A tyrosine on one of the target's helices sits amid side chains from the binder's framework and CDR2 loop. The target is an integron-associated effector binding protein domain-containing protein from Jeotgalibacillus, and the binder is a 112-residue nanobody. Every structure and outcome here reflects a computed view of the interface, not a laboratory measurement.

Target sequence: MSEKVQREFLFVGVMHEDTYDSLAEKVPLNAQNFMSRLDEIPAKMTAEAAFFEPAEEGKEKGTYFVGVLVEDKPEKLPDDMEFLTVNGLYGKTAGPITSISSLHQELAQWLKSRELSRDDDWIIECYHPAGDDEIVEIYLPVKD

Starting nanobody: EVQLVESGGGLVQAGGSLRLSCVASGIISVFQGMAWYRQPPGNERDWVATIVGSYIKYADSVKGRFTVSRDNAKNTLYLQMNSLEPEDTATYYCWDGLNKIWGQGTLVTVSS

Structure prediction before any mutation:
């Protein structure tokens, strides 16, 4: 269920910066807007994705990314979209999206049991359609 | 249409704990951002915490004392409040950022 993996991600999406008190409104709005623009991306997509930089004390704004996982770097993108390559070592778990809170708890406990340290990098969530349900994969950056 | 109903407020002595619940009548998706706000008597509504996906951020005034969680199977958002202080006295509201809907609020009174 939980495992340690080395993985490279290829993402296309939009980087945002918004105040922390506005994220509850802004993130879903930006996700909806991005999803309406998928036809603008000339690449095969395998999952929706979102990730956030860790919050720092004293900051009023957080940076986050809303996008898709792609198989290959697209030859061109709209000016406001970017291609990102992210490579790292992660604790990974997966399960139904309705269980996302328990999946995070499970992954946190698994890391503790394996004596793995968290890294200060982005937490990556990938969302895969599965018929009537949606499967989420959670990648928590770790240090070896 | 989504409706939000808060519960769990009441009178508690300083140093005590309460758990607030916010039950949604509709389905809450992972990207649906939810937040807690509070309105102290005679004051404006203040942001308390935000949850979007697995990401949670707290206002500095409650950090370390309050914990947000949610149970998507029950369409319920929680606010666990520990080490309560008289200045935490307020009506607490949950907020659905996508639908721009407030709950009716639940009153928390912290006595000294």
């Amino acid at each position: 269920m939980s495992e340690k993996v080395q993985r490279e991600f290829l993402f296309v999406g939009v980087m945002h910066e918004d105040t922390y008190d506005s994220l509850a409104e802004k993130v879903p709005l930006n996700a909806q807007n991005f999803m309406s623009r998928l036809d603008e991306i000339p690449a095969k997509m395998t999952a929706e994705a979102a990730f956030f930089e860790p919050a720092e004390e004293g900051k009023e704004k957080g940076t986050y990314f809303v996008g898709v996982l792609v198989e290959d770097k697209p030859e061109k993108l709209p000016d406001d979209m970017e291609f990102l390559t992210v490579n790292g070592l992660y604790g990974k778990t997966a399960g139904p999206i309705t269980s996302i809170s328990s999946l995070h708890q499970e992954l946190a406990q698994w890391l503790k049991s394996r004596e793995l340290s968290r890294d200060d990098d982005w937490i990556i969530e990938c969302y895969h359609p599965a018929g009537d349900d949606e499967i989420v994969e959670i990648y928590l950056p770790v240090k070896d | 249409e989504v409706q939000l109903v808060e519960s769990g407020g009441g009178l508690v002595q300083a140093g005590g704990s309460l758990r607030l619940s916010c039950v949604a009548s509709g389905i809450i998706s992972v990207f649906q951002g939810m937040a807690w706000y509070r309105q102290p008597p005679g004051n404006e509504r203040d942001w308390v915490a935000t949850i979007v996906g697995s990401y949670i951020k707290y206002a500095d005034s409650v950090k370390g004392r309050f914990t947000v969680s949610r149970d998507n199977a029950k369409n319920t958002l929680y606010l666990q409040m520990n080490s309560l202080e008289p200045e935490d006295t307020a009506t607490y509201y949950c907020w659905d950022g996508l639908n721009k809907i407030w709950g009716q609020g639940t009153l928390v009174t912290v006595s000294s």

Numbering is sequential along each chain, with no antibody scheme, and residues belong to the binder unless marked as the target's. The tyrosine, target Y20, meets binder W47, T50, Y55 and K57. Elsewhere, CDR1 lies against target I97 and Y127, and CDR3 against target E25 and P28. Each variant is made from the best design so far, the parent.

## Variant 1: S54A

S54A is predicted to be worse than the parent. In CDR2, S54 hydrogen-bonds through its side chain to target H104 and E125, and through its backbone to the same glutamate. Alanine lacks the hydroxyl, which may be why the variant has no reliable binding pose.

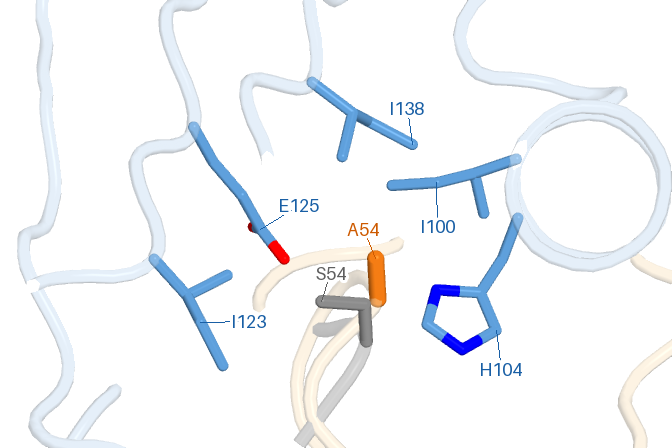
S54A near target H104 and E125, with the old side chain gray, the new one orange and target residues blue. Here and below, any dashes link polar atoms that lie close in one sampled model; the description keeps to bonds found in a majority of the models.

## Variant 2: G33V+Y55R

In the computational screen, G33V+Y55R is predicted to weaken binding. G33 in CDR1 grazes target A24 and P28, while Y55 in CDR2 rests on target Y20 and L23. The variant cannot be placed with confidence. Crowding at 33 or a charge against nonpolar surface at 55 could each be responsible.

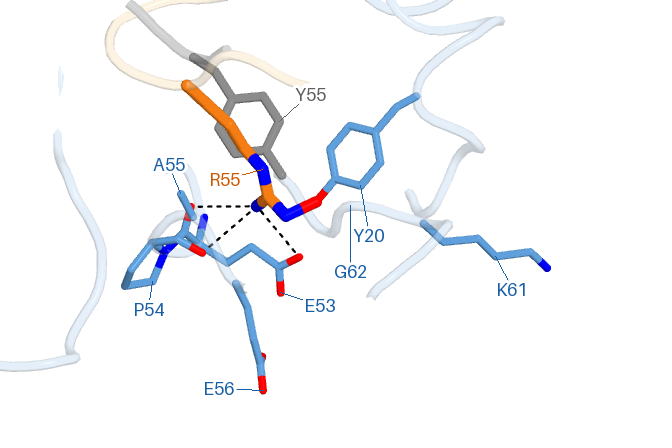
Y55R beside target Y20 and the target loop from E53 to E56.

## Variant 3: V30I

If tested, V30I is expected to come out level with the parent. V30 in CDR1 touches target I97 and Y127, whereas isoleucine finds no lasting partner, and the backbone hydrogen bond from framework R70 to target S101 disappears. The contacts do not explain why these losses cost so little. Valine stays.

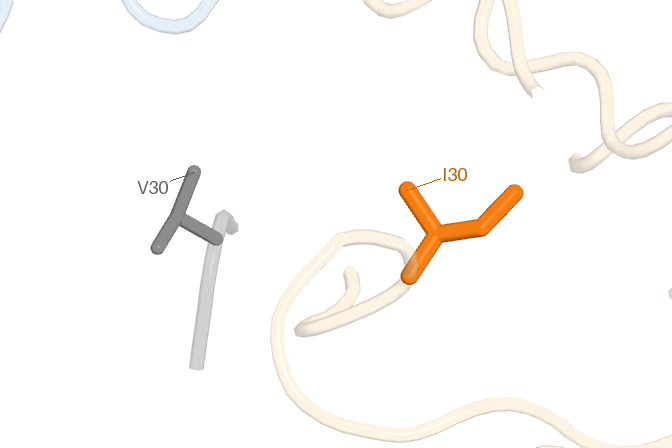
V30I, with the old binder laid onto the new pose and no target residue close enough to draw.

## Variant 4: G33L+K100R

For G33L+K100R, the computed verdict is worse. K100 in CDR3 forms a salt bridge with target E25. Arginine keeps the charge, yet no convincing pose emerges. A second setback with bulk at 33 suggests little room beside target A24 and P28, although neither variant isolates that position.

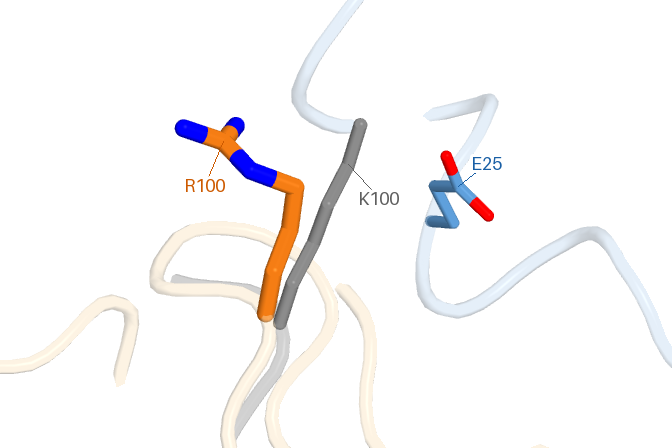
K100R beside target E25, with the variant laid onto the parent's pose.

## Variant 5: G97L+L98I

The screen predicts weaker binding for G97L+L98I. In CDR3, G97 skims target A24 and E25, and L98 leans on target P28. The variant's placement is uncertain, perhaps because the added leucine crowds the helix or the branching of isoleucine fits the proline poorly.

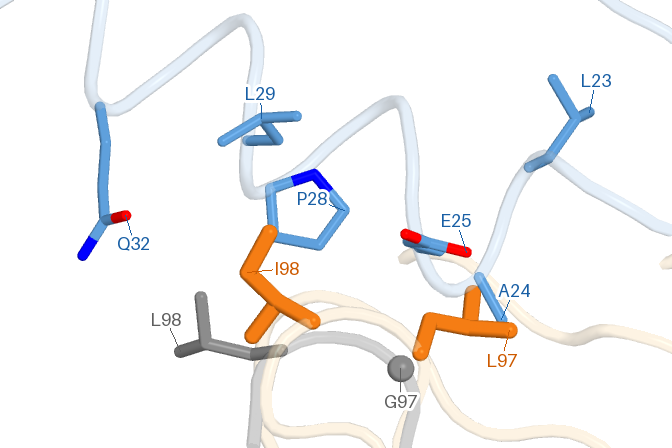
G97L+L98I near target A24, E25 and P28, with the variant laid onto the parent's pose.

## Variant 6: S54G

S54G is expected to finish far ahead of the parent. Glycine gives up the side-chain hydrogen bonds to target H104 and E125 but keeps the backbone bond to the glutamate, and K57 gains contact with target A55. Since alanine fares worse than serine, the site may favor a close approach or a backbone shape suited to glycine, with serine's hydroxyl partly repaying the cost of a side chain. S54G is carried forward.

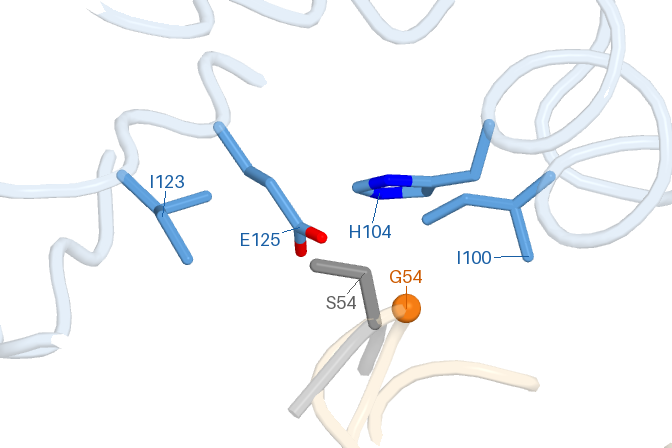
S54G among target I100, H104, I123 and E125.

## Variant 7: Y55I+K57R

The prediction for Y55I+K57R is better. Y55, now against target L23 and F52, gives way to an isoleucine against target F52 and I123, a nonpolar patch suited to an aliphatic group. Arginine keeps lysine's packing with target Y20 and A55 but shifts its hydrogen bond from the backbone of target E56 to that of target E53. V52 loses touch with target L23. Both mutations are kept, though neither can be credited alone.

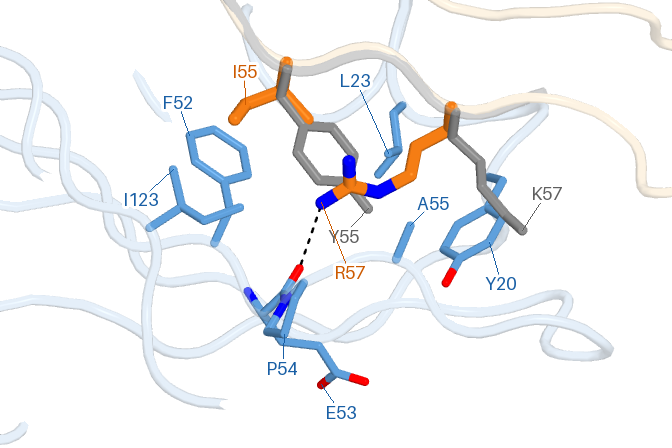
Y55I+K57R with target Y20, F52, E53, A55 and I123.

## Variant 8: G53M

In the screen, G53M is predicted to strengthen binding. This CDR2 glycine only brushes target I100 and E125, while methionine reaches target V27, plausibly filling a nonpolar space. F31 gains contact with target E134, although G33 loses a backbone hydrogen bond to target A24. G53M joins the parent.

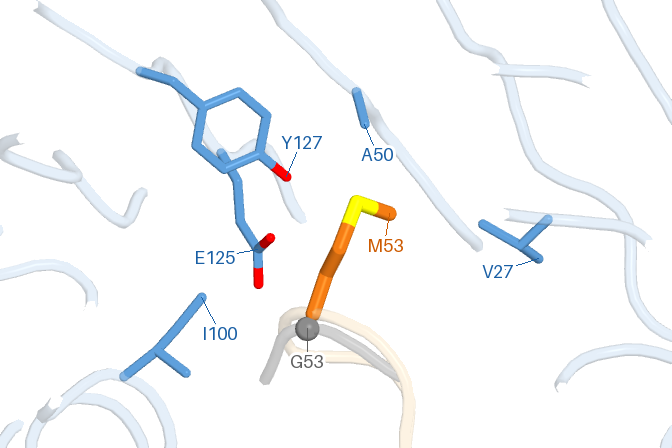
G53M among target V27, A50, I100, E125 and Y127.

## Variant 9: V30I+R57V

If tested, V30I+R57V is expected to fall far behind the parent. V30 contacts target I97 and I100, and R57 lies across target Y20 and A55 while bonding to the backbone of target E53. No dependable pose remains. Because V30I is neutral in an earlier parent, the short valine at 57 is the likelier cause, though unproven.

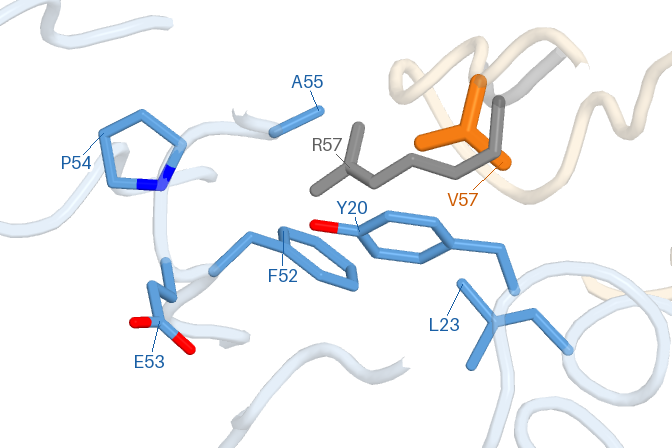
R57V near target Y20, E53 and A55.

## Variant 10: G54S+R57Q

For G54S+R57Q, the computed call is far worse. The parent's G54 backbone bond to target E125 and R57 packing with target Y20 and A55 give way to an ill-defined complex. Restoring serine undoes a large predicted gain and may suffice to explain this, but the shorter, uncharged glutamine could contribute.

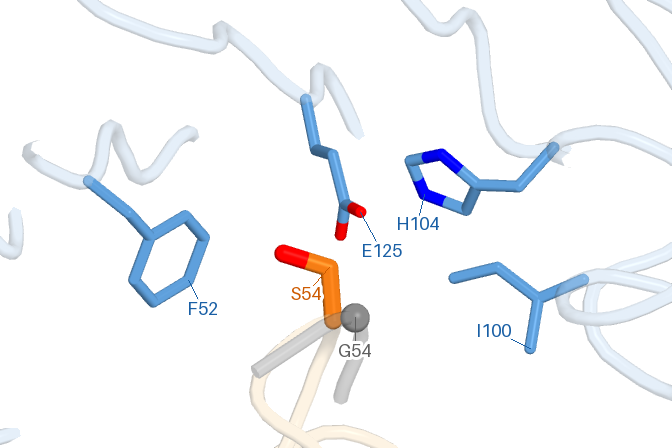
G54S with target F52, I100, H104 and E125.

## Variant 11: G97S

The screen predicts much weaker binding for G97S. Where glycine makes glancing contact, serine presses against target A24 and E25 and hydrogen-bonds to the alanine's backbone. V52 also gains target P28. However, framework Y37 loses its bond to the backbone of target D21, and L98 and K100 lose their packing with target P28 and E25, respectively. Even a small side chain here appears to displace the binder along this helix.

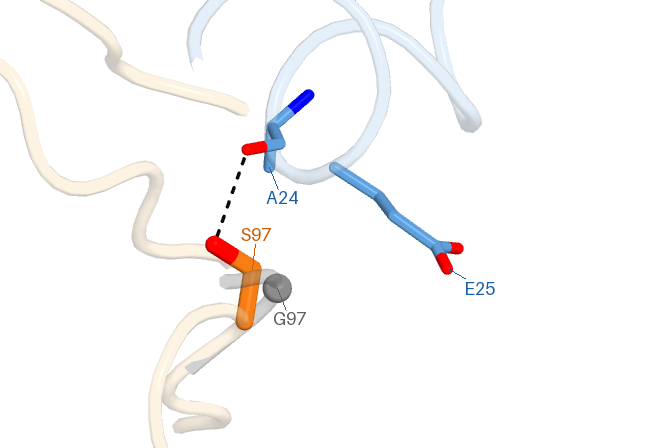
G97S beside target A24 and E25.

## Variant 12: R57Y+Y58L

R57Y+Y58L is expected to come out ahead of the parent. Tyrosine at 57 gives up the bond to the backbone of target E53 but covers target L23 as well as target Y20 and A55, a surface suited to an aromatic ring. At 58, a faint contact with target Y20 disappears. M53 gains target F52, while framework D60 bonds to the backbone of target G58 and K63 meets target E57. The contacts point to 57, but 58 may act indirectly. Both mutations are kept.

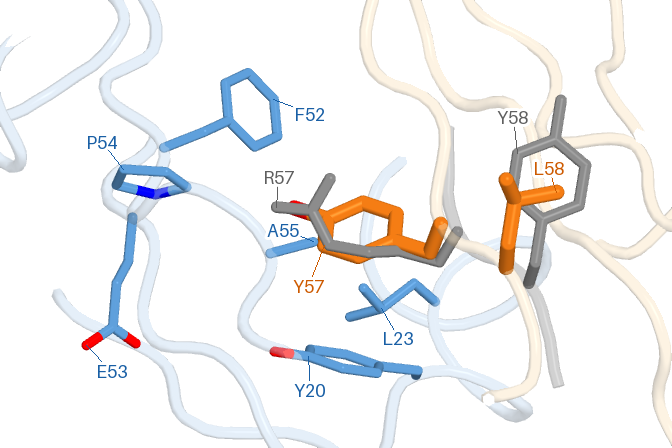
R57Y+Y58L near target Y20, L23, F52 and A55.

## Variant 13: I55T+G97S

The prediction for I55T+G97S is far worse. The smaller, more polar threonine keeps target F52 but loses target I123. Serine again bonds to the backbone of target A24, and L98 comes away from target P28 and Q32. G97S alone is already costly in the previous parent, so threonine's share is unclear.

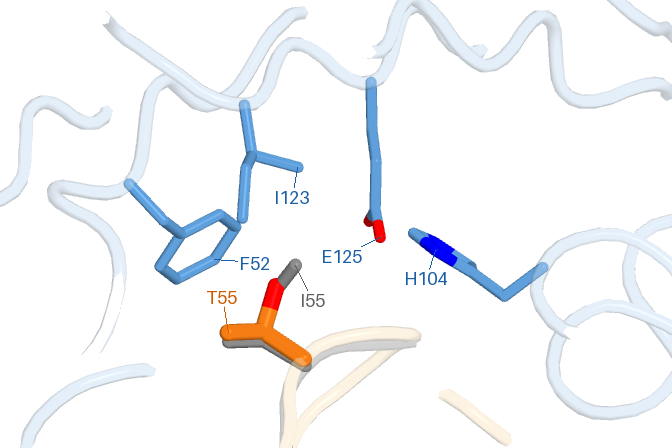
I55T with target F52, H104, I123 and E125.

## Variant 14: F31M+Y57M

In the screen, F31M+Y57M is predicted to weaken binding greatly. F31 in CDR1 lies against target I97, Y127 and E134, and Y57 against target Y20, L23 and A55. With both rings replaced, the binder has no trustworthy placement. Flexible methionine may be a poor substitute for a flat ring at either site or both.

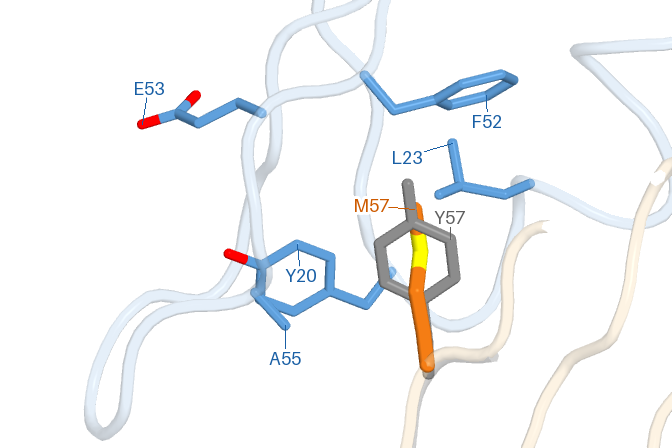
Y57M near target Y20, L23 and A55.

## Variant 15: F31I

If tested, F31I is expected to trail the parent. Isoleucine loses the ring's contacts with target I97, Y127 and E134 and merely grazes target P28. K63 also parts from target E57. Hydrophobicity alone seems insufficient at 31, where reach and shape probably matter.

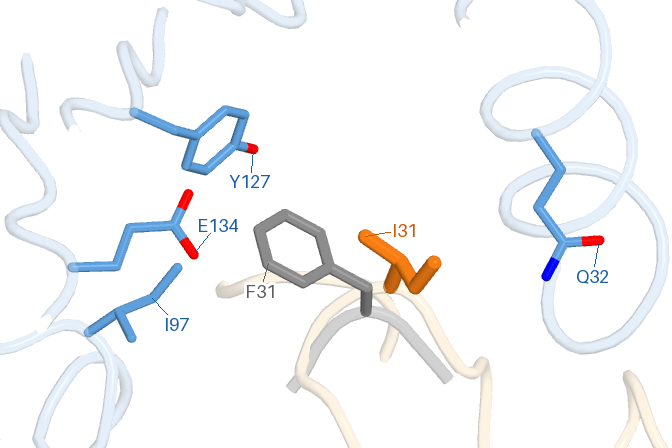
F31I with target Q32, I97, Y127 and E134.

## Variant 16: F31S+V52A

For F31S+V52A, the computed verdict is worse. Serine holds none of the ring's contacts, and M53 loses target Y127. In CDR2, alanine at 52 keeps target V27 and adds target L23. Loss of the ring is thus the likelier cause, consistent with F31I, although the pair does not isolate it.

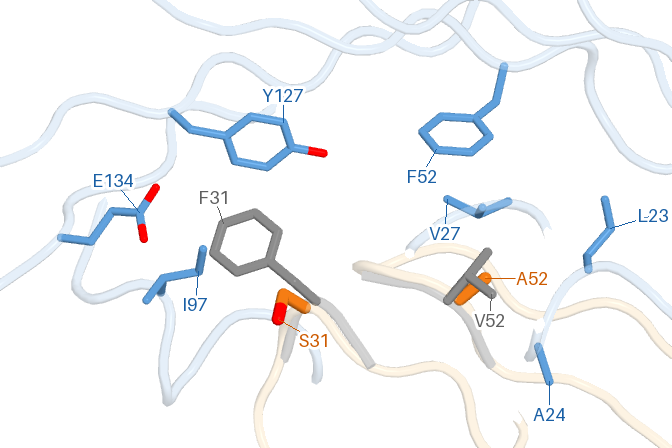
F31S+V52A near target L23, V27, I97, Y127 and E134.

## What the target favors

The best design is variant 12: EVQLVESGGGLVQAGGSLRLSCVASGIISVFQGMAWYRQPPGNERDWVATIVMGIIYLADSVKGRFTVSRDNAKNTLYLQMNSLEPEDTATYYCWDGLNKIWGQGTLVTVSS

It carries G53M+S54G+Y55I+K57Y+Y58L, all in CDR2. Its interface is modelled with confidence, and it is predicted to bind far better than the starting nanobody.

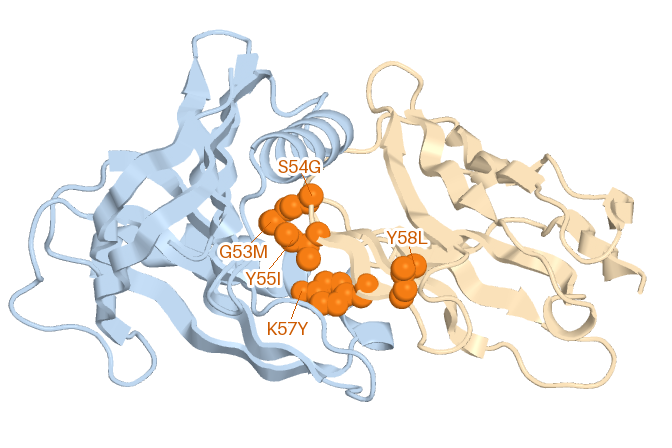
The final complex, with the target pale blue, the binder pale orange and side chains that differ from the start as orange spheres.

The predictions favor a largely nonpolar CDR2 built around glycine at 54, whose backbone hydrogen-bonds to target H104 and E125. Beside it, a long hydrophobic side chain at 53 reaches target V27, F52 and Y127, an aliphatic one at 55 meets target F52 and I123, and an aromatic one at 57 covers target Y20, L23 and A55. The preferences at 55 and 57 rest on paired mutations and are less certain.

Outside CDR2, the predictions favor keeping the ring of F31 against target I97 and Y127. The best design also retains Y37 and W47 at target D21, L98 on target P28 and the positive charge of K100 beside target E25. The changes to avoid are a side chain at 54 or 97, loss of the ring at 31 and, more tentatively, bulk at 33. At both 54 and 97, glycine is predicted to serve better than a serine that makes extra hydrogen bonds.